# Nanobody variants against Nocardia cobalt-precorrin 5A hydrolase

Target, cobalt-precorrin 5A hydrolase from Nocardia: MTTSDGGQQQGTGDTASAPAVGIGIRPGTDAGRIVRAVRAVVGDTTIRCLATLDRRATEPGVLTAAATLGVSVVAFTAEQLAEVDVRHSSDHASAAVGTHSVAEAAALLAGRGELICDRTIVDGIVVAAASAS

Starting nanobody, numbered sequentially rather than by an antibody scheme: EVQLVESGGGVVQPGRSLRLSCAASGFSLSDYGMHWVRQAPGKGLEWIGNINPGGSTAYNPSLKSLVTISRDDSTNTLYLQMNSLRAEDTAIYYCARLVATGGGFYKLYWGKGTLVTVSS

This is the structural model for those sequences.
Amino acid sequence: MTTSDGGQQQGTGDTASAPAVGIGIRPGTDAGRIVRAVRAVVGDTTIRCLATLDRRATEPGVLTAAATLGVSVVAFTAEQLAEVDVRHSSDHASAAVGTHSVAEAAALLAGRGELICDRTIVDGIVVAAASAS
Amino acid sequence: EVQLVESGGGVVQPGRSLRLSCAASGFSLSDYGMHWVRQAPGKGLEWIGNINPGGSTAYNPSLKSLVTISRDDSTNTLYLQMNSLRAEDTAIYYCARLVATGGGFYKLYWGKGTLVTVSS
């Protein structure tokens, strides 16, 4: 049996308290761009998981970026993201217009706490982070 | 029980070709998305390509003309053919299995890899 983390072992301490990072990307976005965008927003912070829309979650760029960051990908359906989006529209009257960021909704669903990095666009990639509850 | 063992690496001269193998045990290659990734010294992981359970392949656009992935289901072996090797292709090469781990989570699992050194 291969290890649960594969060939690149990056042990971290208590990842349960680490932020969840959500991303919004166009189809086919490569892993290097994703990793750079995530690190530009959250720095060297330990990351609990990489969260995004289900159609993006199994793309090679996303899977490879998550492997580079030492985390799993968590996928959410558009319906799941939309329910967070409605709630956040109420909480962020001056923020998103009509459709909320996939990155913010995914981070909130995966993190279960609060946004600690609002959506930030880096190289066409939307990144957000949310605390654990 | 689940194992992926890469082999076929070594030192090769620029311009040569090399075929890497990945022997799988504990599961059938035709049931999972299988990937090749590599890591050059001091760099992050780079995706090379994949083969889906149905046999369709996709490749990193920057490598597409240089690599071919194939699978022999009768021997449960995954292959990576690399042509026109360059010094920048020096890396540890891994085969990886895409697994849905429950709760909407996905992860690639791979072993220790095989080292390819392209040197004149």

Every outcome below was a prediction drawn from a computed structure, and nothing was measured.

## 1. L98I/Y109N

Once L98I/Y109N was made, the predicted interaction with the target was strengthened. In the binder's CDR3 loop, I98 rested against target L63 as leucine had. Binder Y109 had lain against target T3 and S4, whereas N109 found no stable partner. The pose shifted: in the binder's framework, L45 gained a backbone hydrogen bond to target T68, and W110 lost contact with target G7. Neither mutation could be credited separately, and both were carried into the new parent.

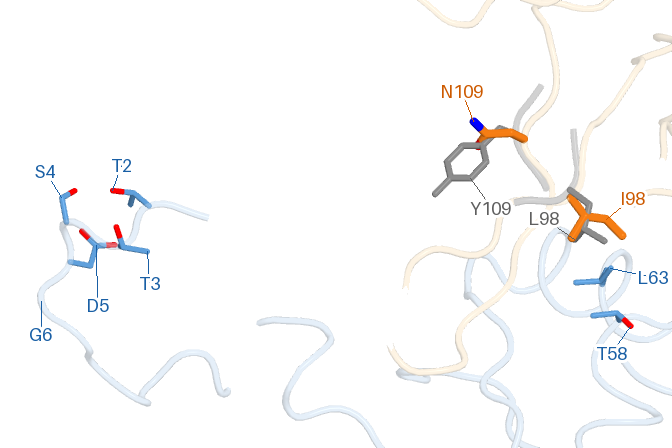
L98I/Y109N, with old side chains in gray, new ones in orange, and target residues including T3, S4 and L63 in blue. Dashes in these pictures mark polar contacts in a single prediction; the text follows the consensus of the predictions, so the two can differ.

## 2. G104D

The expected effect of G104D on affinity was severely detrimental. Binder G104, in CDR3, had shared a backbone hydrogen bond with target A75, but the mutant could not be placed reliably. A charged side chain may have been hard to accommodate where the two backbones met.

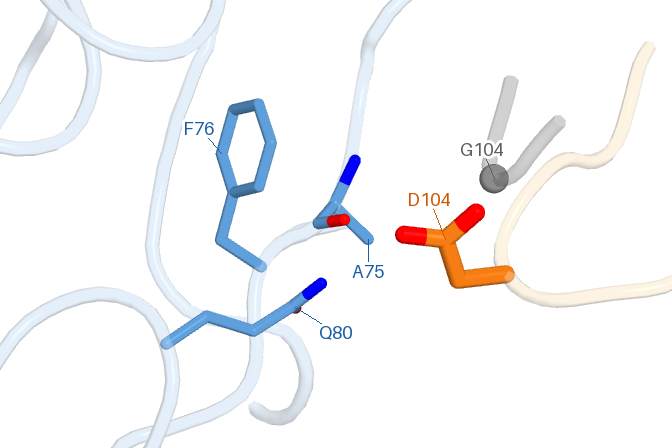
G104D laid onto the parent's pose, near target A75, F76 and Q80.

## 3. F105W/Y106F

With F105W/Y106F in place, the target was predicted to be engaged far worse than by the parent. In CDR3, F105 had leaned on target S72 and V74, while Y106 had contacted target T58 and A75 and hydrogen-bonded to V73, backbone to backbone. No dependable pose emerged for the mutant. The bulkier ring at 105, the missing hydroxyl at 106, or both could have been responsible.

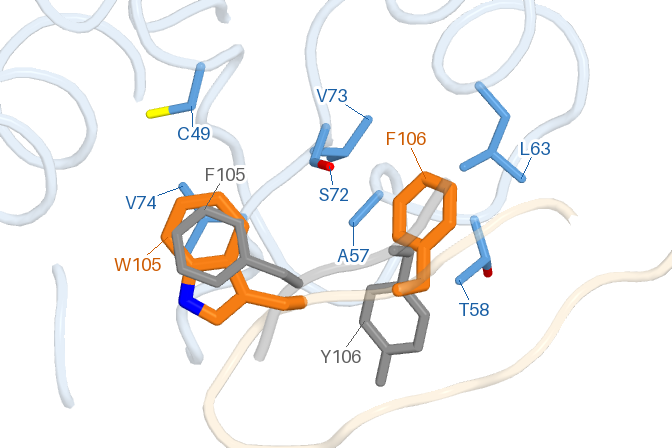
F105W/Y106F laid onto the parent's pose, near target T58, S72, V73 and V74.

## 4. K107M

When K107M was made, modelled binding went down sharply. Binder K107, also in CDR3, had sat against target S72, and without it the binder's placement became uncertain. Methionine is nearly as long as lysine but lacks its charged tip, which suggested that a polar end mattered.

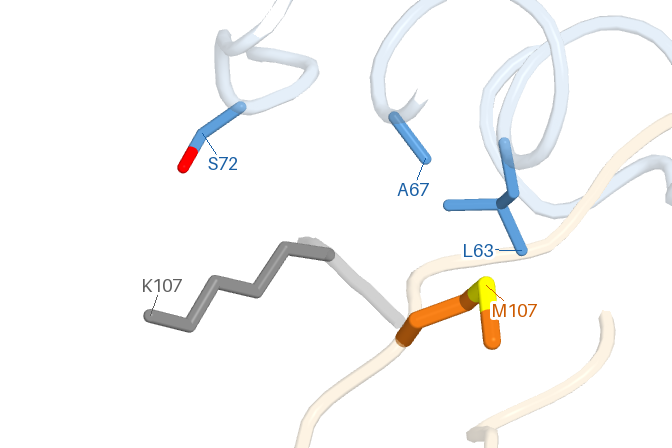
K107M laid onto the parent's pose, with target L63, A67 and S72.

## 5. F105I

For F105I, predicted binding improved greatly relative to the parent. The phenylalanine ring had pressed on target S72 and V74; in a shifted pose, isoleucine only grazed S72, V73 and V74. These lighter contacts did not explain the gain. Because β-branched residues favor an extended backbone, isoleucine may have helped CDR3 line up with this target strand. The mutant became the parent.

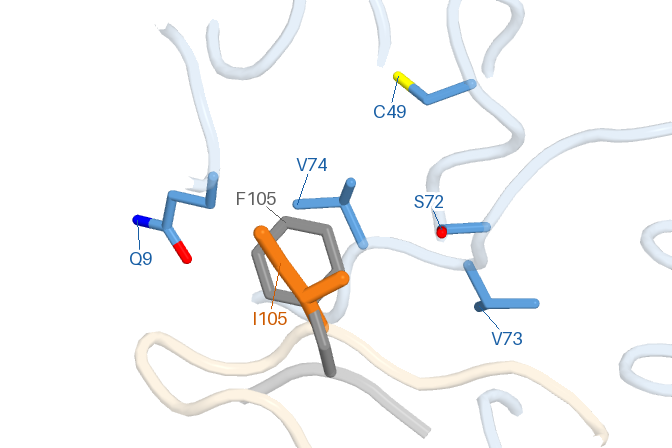
F105I beside target S72, V73 and V74.

## 6. K107F

According to the model, K107F likely diminished binding by a wide margin. Lysine had contacted target S72, whereas phenylalanine settled against target V74 and the pose moved. As with methionine, a hydrophobic side chain seemed a poor substitute, even though this one found a contact.

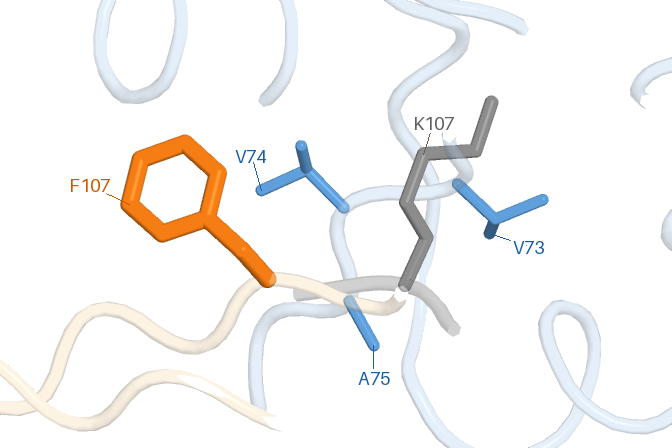
K107F, with the parent laid onto the new pose, near target V73, V74 and A75.

## 7. I105L

Once I105L was made, the predicted interaction was badly undermined. The pose shifted, and leucine rested on target V74, which isoleucine had merely brushed. Since the two residues are isomers, the position of the branch probably mattered more than size or hydrophobicity.

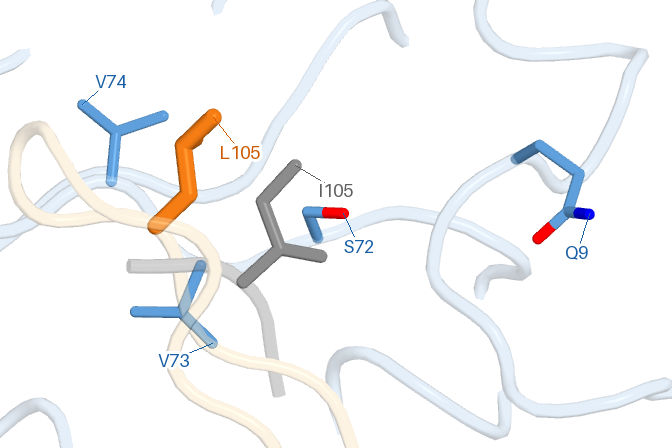
I105L beside target S72, V73 and V74.

## 8. I98L

The computed effect of I98L on affinity was beneficial. Both side chains contacted L63 on a target helix, but the pose shifted and binder W110 lost its contact with target A67, so the contacts offered no clear explanation. This return to the starting residue gave the new parent. It also hinted that Y109N had driven the first mutant's gain, although position 105 had changed in between.

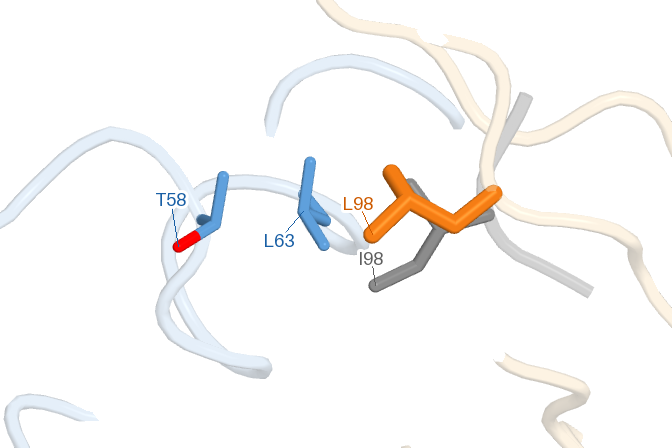
I98L with target T58 and L63.

## 9. G104P

With G104P in place, the target was predicted to be engaged about as well as by the parent. Proline kept the backbone hydrogen bond with target A75 and also nestled against that residue. Proline has no backbone NH, so the bond presumably used its carbonyl. Glycine's flexibility appeared dispensable, but the parent retained G104.

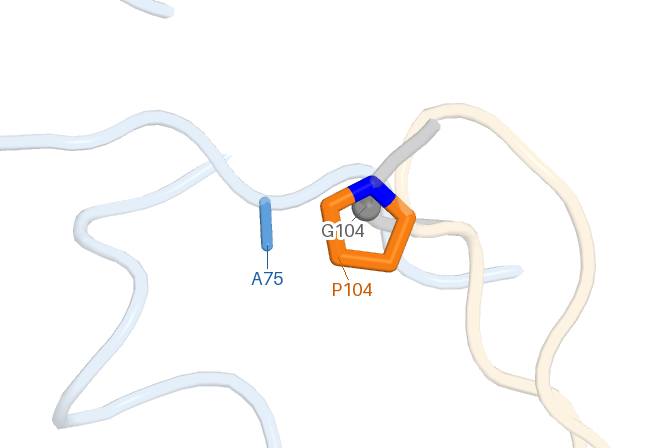
G104P beside target A75.

## 10. K107R/L108G

When K107R/L108G was made, modelled binding fell steeply. Binder K107 had touched target S72, and its CDR3 neighbor L108 had lain against L63 and A67 on the target helix. The mutant had no trustworthy pose. Glycine removed a hydrophobic side chain and probably loosened the backbone, but this pair alone could not show which mutation was costly.

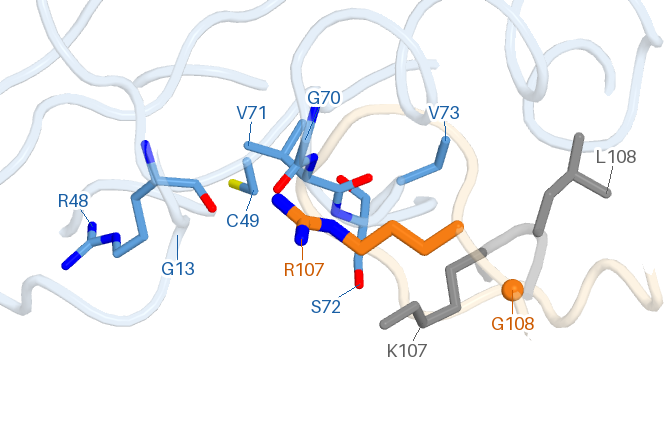
K107R/L108G laid onto the parent's pose, near target V71, S72 and V73.

## 11. K107H

For K107H, predicted binding remained about level with the parent's. Histidine contacted target S72 just as lysine had. It is polar and often uncharged, so its contrast with phenylalanine suggested that a ring was acceptable here if it was polar. The parent kept K107.

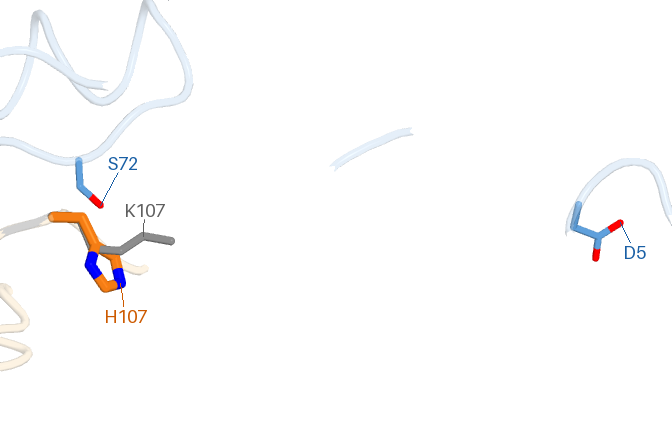
K107H with target D5 and S72.

## 12. L108A

The model indicated that L108A likely weakened binding greatly. Leucine had spanned target L63 and A67, about one helical turn apart, and the alanine mutant could not be positioned with confidence. A methyl group was probably too short to cover this hydrophobic patch.

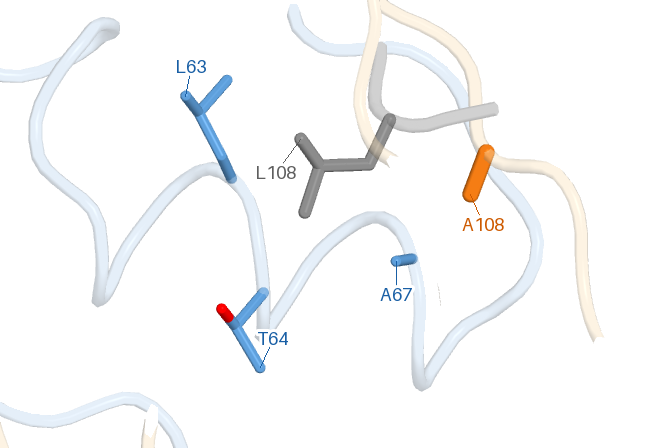
L108A with target L63, T64 and A67.

## 13. Y106R/N109D

Once Y106R/N109D was made, the computed interaction was severely undermined. Binder Y106 had contacted target A57, T58 and A75; arginine kept only the T58 contact, along with the backbone hydrogen bond to target V73. Neither residue at 109 had a lasting partner. The pose shifted, and binder W110 regained contact with target A67. Lost aromatic packing was a plausible cause, though the new charge at 109 could not be excluded.

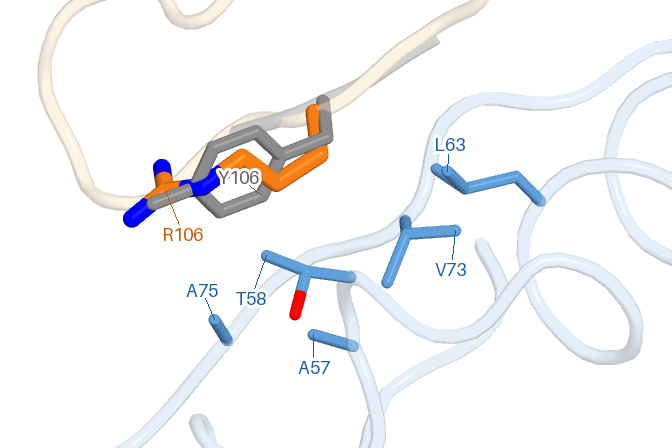
Y106R with target A57, T58, V73 and A75.

## 14. Y106S

The expected effect of Y106S on affinity was strongly detrimental. Tyrosine had reached from target A75 across to A57 and T58, whereas serine left the pose unresolved. Serine still offered a hydroxyl and the same backbone groups, so the large ring appeared to be important.

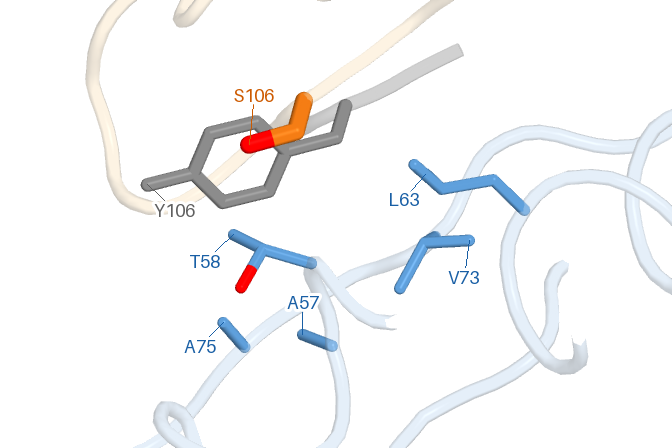
Y106S with target A57, T58, V73 and A75.

## 15. K107R

With K107R in place, the target was predicted to be held about as well as by the parent, which stayed unchanged. Arginine preserved lysine's positive charge and its contact with target S72. Its neutral result on the same parent pointed to L108G as the damaging half of K107R/L108G, in agreement with L108A.

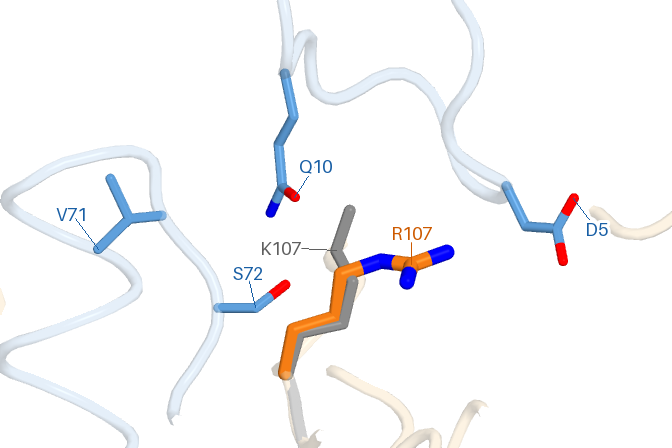
K107R with target D5, Q10, V71 and S72.

## The best design and what the target favored

The best design carried F105I/Y109N relative to the start and was predicted to bind far better, with a confidently modelled interface.

Final sequence: EVQLVESGGGVVQPGRSLRLSCAASGFSLSDYGMHWVRQAPGKGLEWIGNINPGGSTAYNPSLKSLVTISRDDSTNTLYLQMNSLRAEDTAIYYCARLVATGGGIYKLNWGKGTLVTVSS

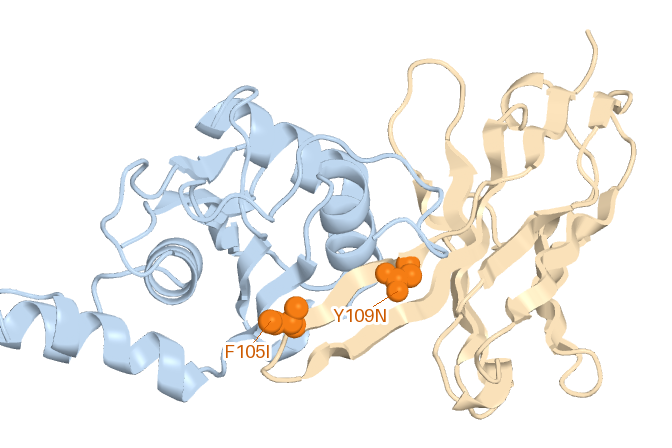
The final complex, with the target in pale blue, the binder in pale orange, and the F105I/Y109N side chains as orange spheres.

The predictions favored a CDR3 that paired with a target strand while covering a nearby helix. Binder G104 and Y106 made backbone hydrogen bonds with target A75 and V73, respectively, and Y106 also lay against target A57, T58 and A75. On the helix, binder L98 met L63, and binder L108 met L63 and A67. Framework L45 and W47 added contacts with target A67 and P60, respectively.

The preferred binder side chains were leucine at 98 and 108, glycine or proline at 104, β-branched isoleucine at 105, tyrosine at 106, and a polar, basic residue (lysine, arginine or histidine) at 107. Position 109 needed no steady contact. The predictions argued against aspartate at 104, phenylalanine or leucine at 105, hydrophobic residues at 107, and small residues at 106 or 108.